The target was Cys-tRNA(Pro)/Cys-tRNA(Cys) deacylase.

Target sequence: MSTAKSKGGKAGKGGRAGRGGTGTPATVAAAQAGIEYTLHSYEADPDAESYGEAAADALGVPHGRLFKTLLAEVDGRLTVGVVPVSATLDLKALAAAAGGKKARMADPRDAERATGYVVGGISPLGQRRTLPTVVDESVSALGTVYVSAGRRGLQIELVPADLVRLTGAEVAPIARG

Starting minibinder sequence: MGGVTETYLDLIEINIERIRNTRDPGAIRRHSRSALRLIYLLGKHLEERARRAAAGEPPTEDDAADEAALRAQ

Predicted structure:
């Protein structure tokens, strides 16, 4: 496992910020925002049934602290839902939180096109399009959370307030289970 | 480093700032509802921490982090 913290300042374990380092749109967005974050690398299992739960297990992180990023259509508008990897996205709750009435899971190709990421590595940060985003309320009970850094095998750890600020997300109870 | 209390407070502040920076009645309603929900959850968090202390139960890791953050103020 490899950790990296990148910011104009500071503090924590891991690597360092660098211009030629590994970058994704998510790590670029975090660096440009000047927030504190830590990058965690792990060996991605291409045969995993759940990319998120496998990531949490590989990193030794409780499943409730690592979140997956899913896309739905709420009244035809692509909308991002961020929920614990051990949970499922409550589509009715997502629709309500986004100010709509009906939601369905987005076509994976539409999700990849809109975000610029590949399914299994979608980050809520640095997406190609700015999309309405809802983050599950459980982040409020945590000091830090983990989300994809934009590719399989890389997670970014940050405080919930920074996640919510960078995404413009609503915080609502959208996780089942 | 922040504890769970700090997380709740930060998220509440984000919603308050959003209320201040919009004229859209729908957005005002949404952010107000979210802030009130977070205040409620913070209250429950603090009540449970107080209950554990009064019952003599050992502090959780979150309790210790909250206490460290408060002392740093």
């Amino acid at each position: 496992m490899s950790t990296a913290k990148s910011k104009g300042g500071k503090a924590g374990k891991g690597g360092r910020a660098g211009r030629g380092g590994t970058g994704t749109p998510a790590t670029v967005a975090a660096a440009q925002a000047g927030i504190e974050y830590t990058l965690h690398s792990y060996e991605a299992d291409p045969d995993a049934e759940s990319y998120g739960e496998a990531a949490a297990d590989a990193l030794g992180v409780p499943h409730g602290r690592l979140f997956k990023t899913l896309l739905a259509e709420v009244d035809g508008r692509l909308t991002v839902g961020v929920v614990p990897v051990s949970a499922t996205l409550d589509l009715k709750a997502l629709a309500a939180a986004a100010g709509g009435k009906k939601a369905r899971m987005a076509d994976p190709r539409d999700a990849e096109r809109a975000t610029g990421y590949v399914v299994g590595g979608i980050s809520p940060l640095g997406q190609r399009r700015t999309l309405p985003t809802v983050v599950d309320e459980s982040v409020s009970a945590l000091g830090t959370v983990y989300v994809s850094a934009g590719r399989r095998g890389l997670q970014i750890e940050l405080v919930p307030a920074d996640l919510v600020r960078l995404t413009g997300a609503e915080v609502a109870p959208i996780a089942r289970g | 480093m922040g504890g769970v209390t700090e997380t709740y407070l930060d998220l509440i502040e984000i919603n308050i700032e959003r209320i201040r920076n919009t004229r859209d009645p729908g957005a005002i309603r949404r952010h107000s509802r979210s802030a009130l929900r977070l205040i409620y959850l913070l209250g429950k968090h603090l009540e449970e921490r107080a209950r554990r202390a009064a019952a003599g139960e050992p502090p959780t890791e979150d309790d210790a982090a909250d206490e460290a953050a408060l002392r740093a103020q």

All structures and effects on binding were computed predictions rather than measurements.

## Variant 1: Val4Arg, Arg18Ser

Against the starting design, the first template, Val4Arg with Arg18Ser ranked worse. Both lay in the binder's first helix. Arg4 kept valine's contact with target Ala141 but lost Leu142. Arg18 had hydrogen bonded to the backbone of target Val164 and Ala169, whereas the short serine made no stable contact. Either loss could have contributed.

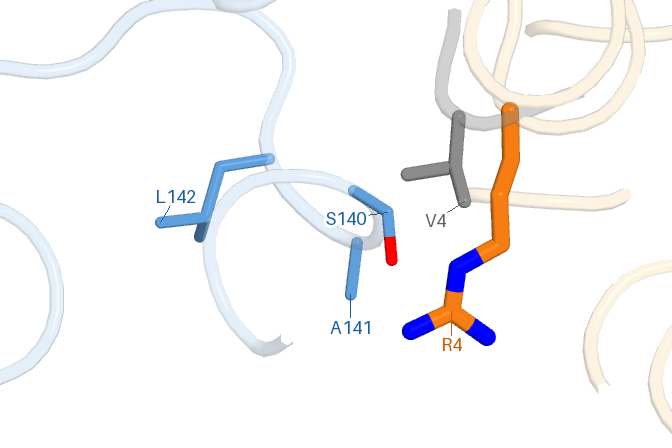
Val4Arg near target Ser140, Ala141 and Leu142, with the old side chain gray, the new one orange and target residues blue. These views use one predicted model apiece and draw its polar contacts as dashes; the description keeps to bonds found in a majority of the models.

## Variant 2: Leu11Ser, Ile14Asp

Leu11Ser with Ile14Asp was predicted to be strongly deleterious. In the template, Leu11 lay against target Ser140 and Val164, and Ile14 against Ala161, Val164 and Arg165. The variant could not be placed reliably on the target, plausibly because small polar residues had removed the hydrophobic center of this helix face.

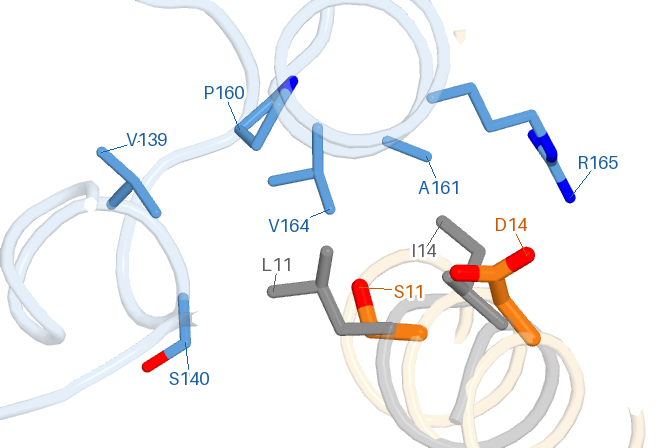
Leu11Ser and Ile14Asp, overlaid on the template's pose, near target Ser140, Ala161, Val164 and Arg165.

## Variant 3: Arg18Ala, Arg37Met

Combining Arg18Ala and Arg37Met gave a far worse ranking. Ala18 lacked arginine's hydrogen bonds to the target backbone. In the second helix, Met37 touched target Glu137, Val171 and Pro173 but could not retain the salt bridge to Glu137. The added packing apparently did not offset the polar losses.

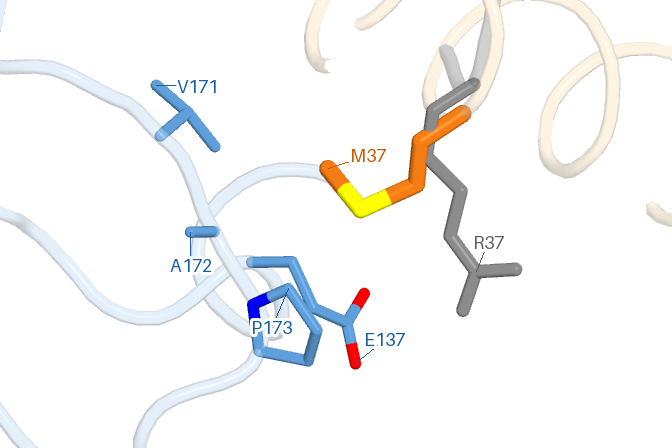
Arg37Met near target Glu137, Val171 and Pro173.

## Variant 4: Met1Arg, Thr5Ile

Met1Arg with Thr5Ile ranked better and became the template. Met1, in the binder's N-terminal loop, had made no stable contact, while Arg1 formed a salt bridge with target Glu36 and rested against Thr144 and Val159. Position 5 stayed off the interface. The new contacts may have helped, but neither mutation was tested alone.

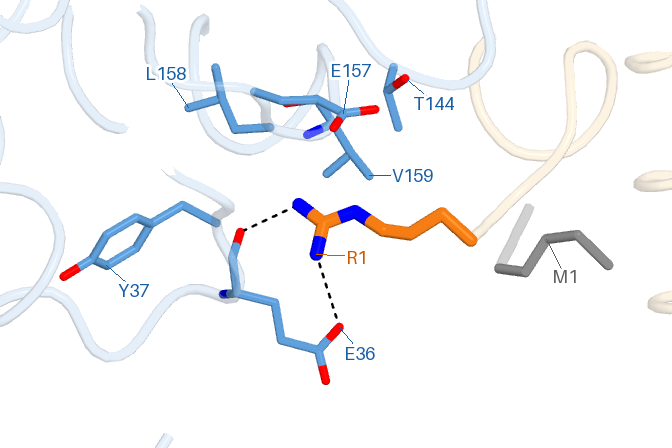
Met1Arg near target Glu36, Thr144 and Val159.

## Variant 5: Arg1Lys, Tyr8Met

Arg1Lys with Tyr8Met was predicted to be neutral, and the template was kept. Lys1 retained target Thr144 but lost Glu36 and Val159, and Met8 retained Ser140 but lost Ala141. New hydrogen bonds, from binder Arg18 to the target Val164 backbone and from binder His31 to target Glu170, may have compensated.

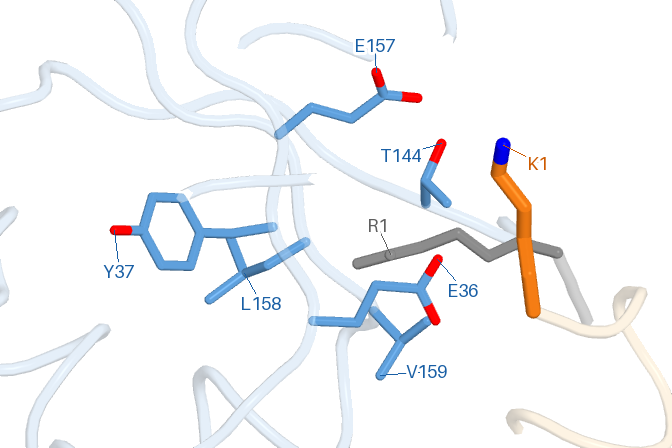
Arg1Lys near target Glu36, Thr144 and Val159.

## Variant 6: Ile14Tyr, Asp63Glu

Ile14Tyr and Asp63Glu left the ranking essentially unchanged and were not retained. Tyr14 gave up target Ala161 but hydrogen bonded to the backbone of Val164, Gly168 and Ala169. Binder Arg18 meanwhile shifted from Ala169 to Gly168, suggesting that the two side chains competed for the same backbone. Position 63, in the third helix, made no stable contact.

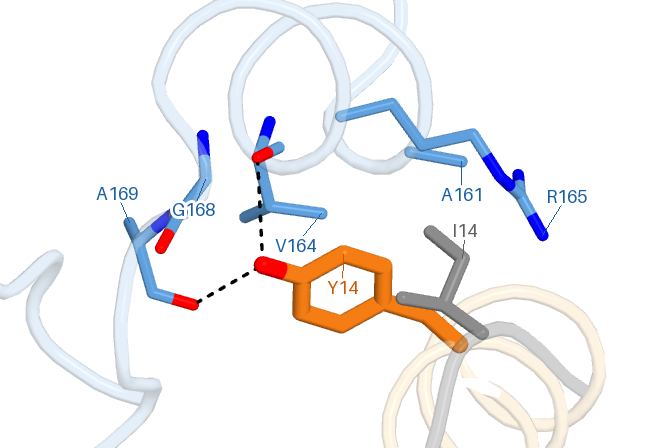
Ile14Tyr near target Val164, Arg165, Gly168 and Ala169.

## Variant 7: Arg18Glu, Arg30Thr

A strongly deleterious effect was predicted for Arg18Glu with Arg30Thr. Glu18 lost the hydrogen bond to target Ala169, as expected of a carboxylate that cannot donate to backbone carbonyls. Thr30, in the second helix, touched target Glu170 without arginine's salt bridge. Both mutations removed positive charge near this acidic residue, which probably contributed.

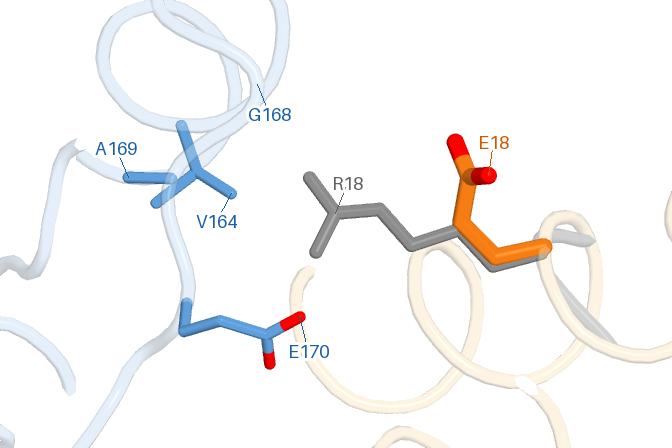
Arg18Glu near target Gly168, Ala169 and Glu170.

## Variant 8: Glu6Gln, Tyr8Leu

Glu6Gln with Tyr8Leu was predicted to be beneficial, and both were carried forward. Position 6 made no stable contact, and Leu8 kept only Ser140 of tyrosine's target partners, Ser140 and Ala141. Elsewhere, binder Asp62 gained a hydrogen bond to the target Gly143 backbone. Contacts at the mutated positions did not explain the improvement.

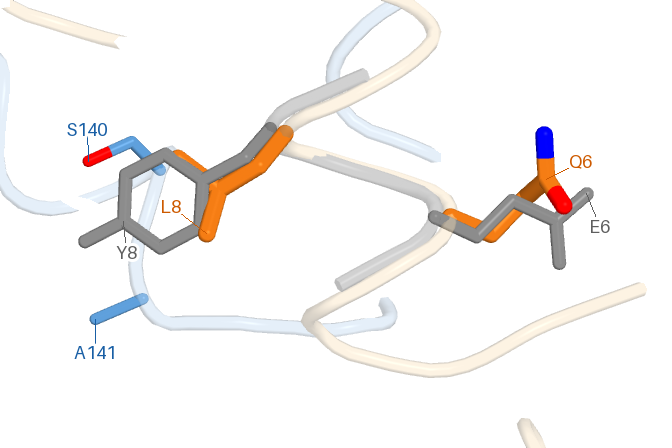
Tyr8Leu and Glu6Gln with target Ser140 and Ala141.

## Variant 9: Glu13Trp, Ile14Val, Leu38Lys

Together, Glu13Trp, Ile14Val and Leu38Lys ranked level with the template, which was kept. Trp13, like glutamate, only grazed target Arg165. The smaller Val14 lost target Ala161 and Val164, but binder Leu11 picked up Ala161. Lys38 packed against target Ser140 and Val171, where leucine had only brushed Ser140. Gains and losses may have balanced.

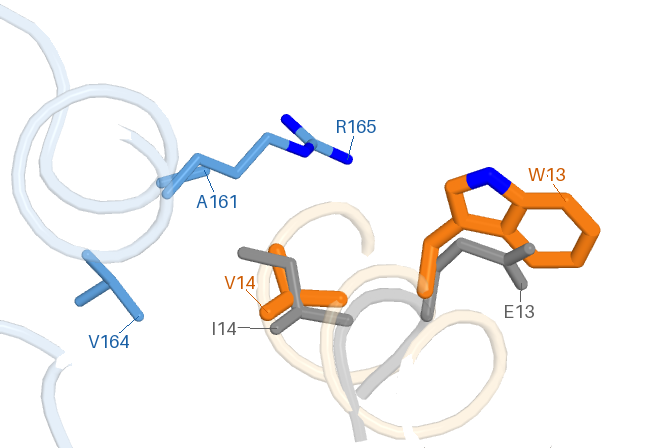
Ile14Val and Glu13Trp near target Ala161, Val164 and Arg165.

## Variant 10: Thr7Phe, Leu38Asn

Thr7Phe with Leu38Asn ranked far worse. Thr7 had sat against target Ser140 and Pro160 while hydrogen bonding to the Leu142 backbone. Phe7 added target Val139 and Val171 but lost that bond, and Asn38 made no stable contact. The binder shifted, pulling its Val4 and Leu8 off their partners, which suggested that the ring was too bulky.

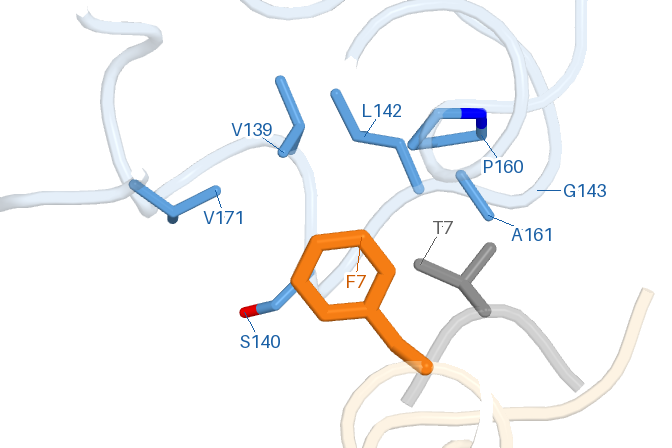
Thr7Phe near target Val139, Ser140, Leu142, Pro160 and Val171.

## Variant 11: Gly2Leu, Arg18Ala

The pair Gly2Leu and Arg18Ala was predicted to be strongly deleterious. Gly2 had skimmed target Gly143, whereas Leu2 packed against Val159. Ala18 lost the bond to target Ala169. The binder moved, breaking the salt bridge between its Asp62 and target Arg65 and bringing its Arg1 near that like charge. Arg18 loss was a likely contributor, being common to several worse variants.

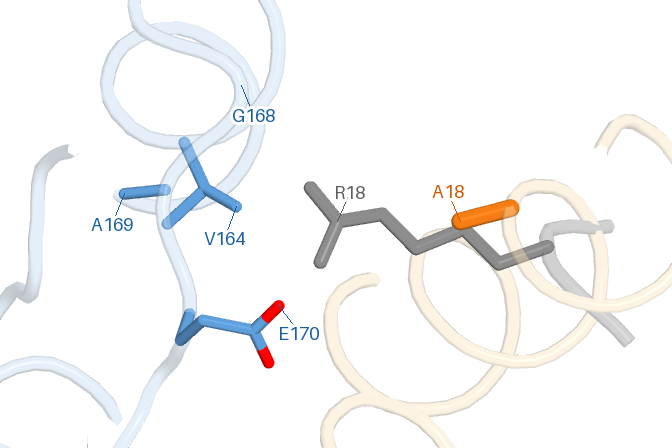
Arg18Ala near target Val164, Gly168, Ala169 and Glu170.

## Variant 12: Arg30Lys, Glu57Val, Ala64Lys

Arg30Lys, Glu57Val and Ala64Lys together ranked better, giving a new template. Lys30 preserved the salt bridge to target Glu170 and also packed against it. Position 57, in a loop, and position 64, in the third helix, stayed off the interface. Lysine may have fitted better, although indirect effects of the other mutations could not be excluded.

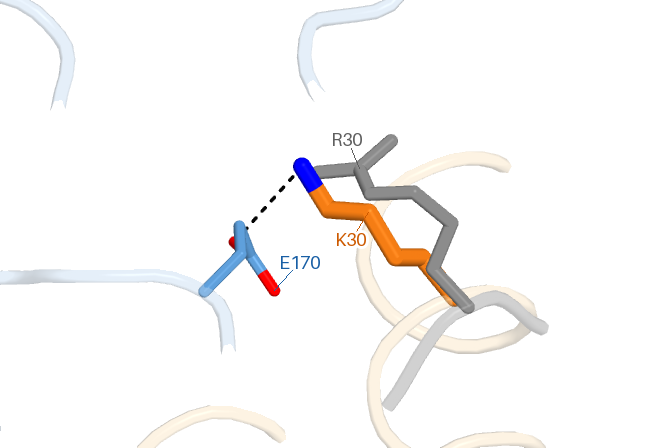
Arg30Lys beside target Glu170.

## Variant 13: Arg1Met, Ile14Val

The predicted effect of Arg1Met with Ile14Val was neutral, so the template stood. Met1 touched target Glu36 and Val159 without a salt bridge, suggesting that the bridge was dispensable. Val14 again kept only target Arg165, while binder Leu11 reached Ala161 and binder Arg18 bonded to the Val164 backbone.

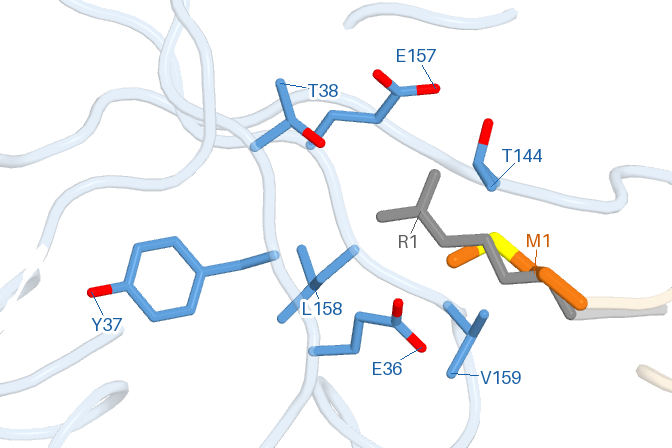
Arg1Met near target Glu36 and Val159.

## Variant 14: Ile14Phe, Lys30Ala, Leu41Val

The ranking was much worse with Ile14Phe, Lys30Ala and Leu41Val. Phe14 lost target Ala161, Ala30 lost Glu170, and Val41, in the second helix, lost Glu137. Binder Arg18 took over a salt bridge to Glu170, while binder Arg1 lost its bridge to Glu36. Since tyrosine had been tolerated at position 14, the other two mutations were likelier causes.

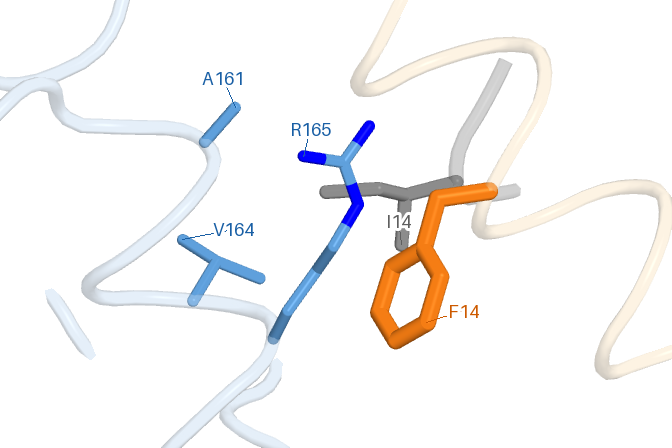
Ile14Phe near target Ala161, Val164 and Arg165.

## Variant 15: His31Ser, Leu41Val

His31Ser with Leu41Val was predicted to be deleterious. Ser31 lost histidine's marginal contact with target Glu170, and Val41 again failed to reach Glu137. A new hydrogen bond from binder Lys30 to the target Ala97 backbone apparently did not compensate. Leu41 thus seemed useful, although its mutation was never isolated.

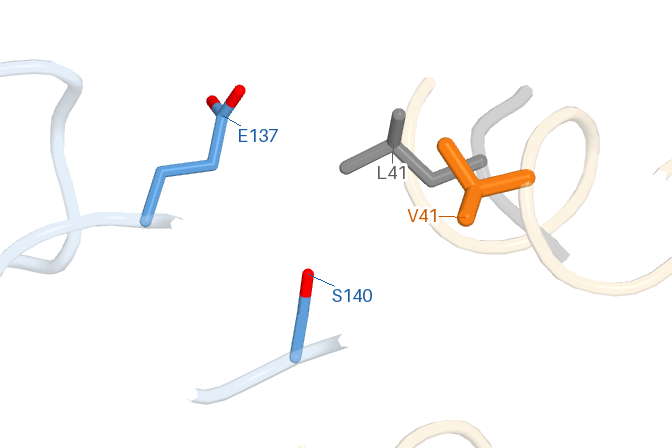
Leu41Val near target Glu137 and Ser140.

## Final design and target preferences

Variant 12 was the best design and ranked far better than the start, with a confidently predicted interface. It carried Met1Arg, Thr5Ile, Glu6Gln, Tyr8Leu, Arg30Lys, Glu57Val and Ala64Lys.

Final sequence: RGGVIQTLLDLIEINIERIRNTRDPGAIRKHSRSALRLIYLLGKHLEERARRAAAGVPPTEDDKADEAALRAQ

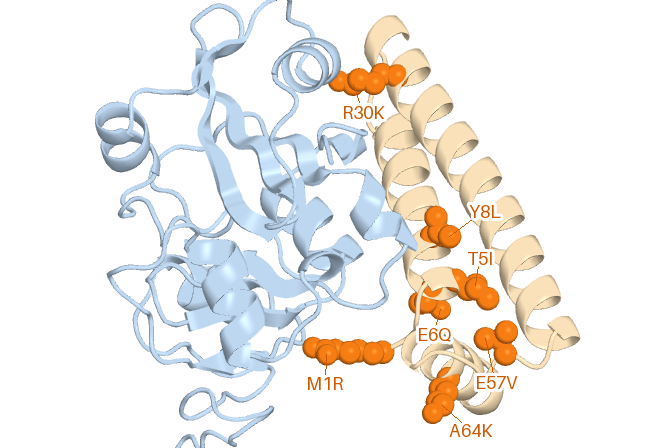
The final complex, with the target pale blue, the binder pale orange and side chains that differ from the start as orange spheres.

Although mutations were always tested in combination, the predictions favored a largely hydrophobic first-helix face, with Val4, Leu8, Leu11 and Ile14 covering target Ser140 to Leu142 and Ala161, Val164 and Arg165. Position 7 suited a small hydrogen-bonding residue, and position 18 an arginine reaching the target backbone around Ala169. Position 14 tolerated valine or tyrosine, and position 1 arginine, lysine or methionine.

Around this face, the favored design matched target charges: binder Lys30 with Glu170, Arg37 (beside Leu41) with Glu137, and the untested Glu17 and Asp62 with Arg165 and Arg65, respectively. The predictions argued against replacing Arg18, removing positive charge at 30 or 37, shortening Leu41, placing a bulky ring at 7, or putting small polar residues at both 11 and 14.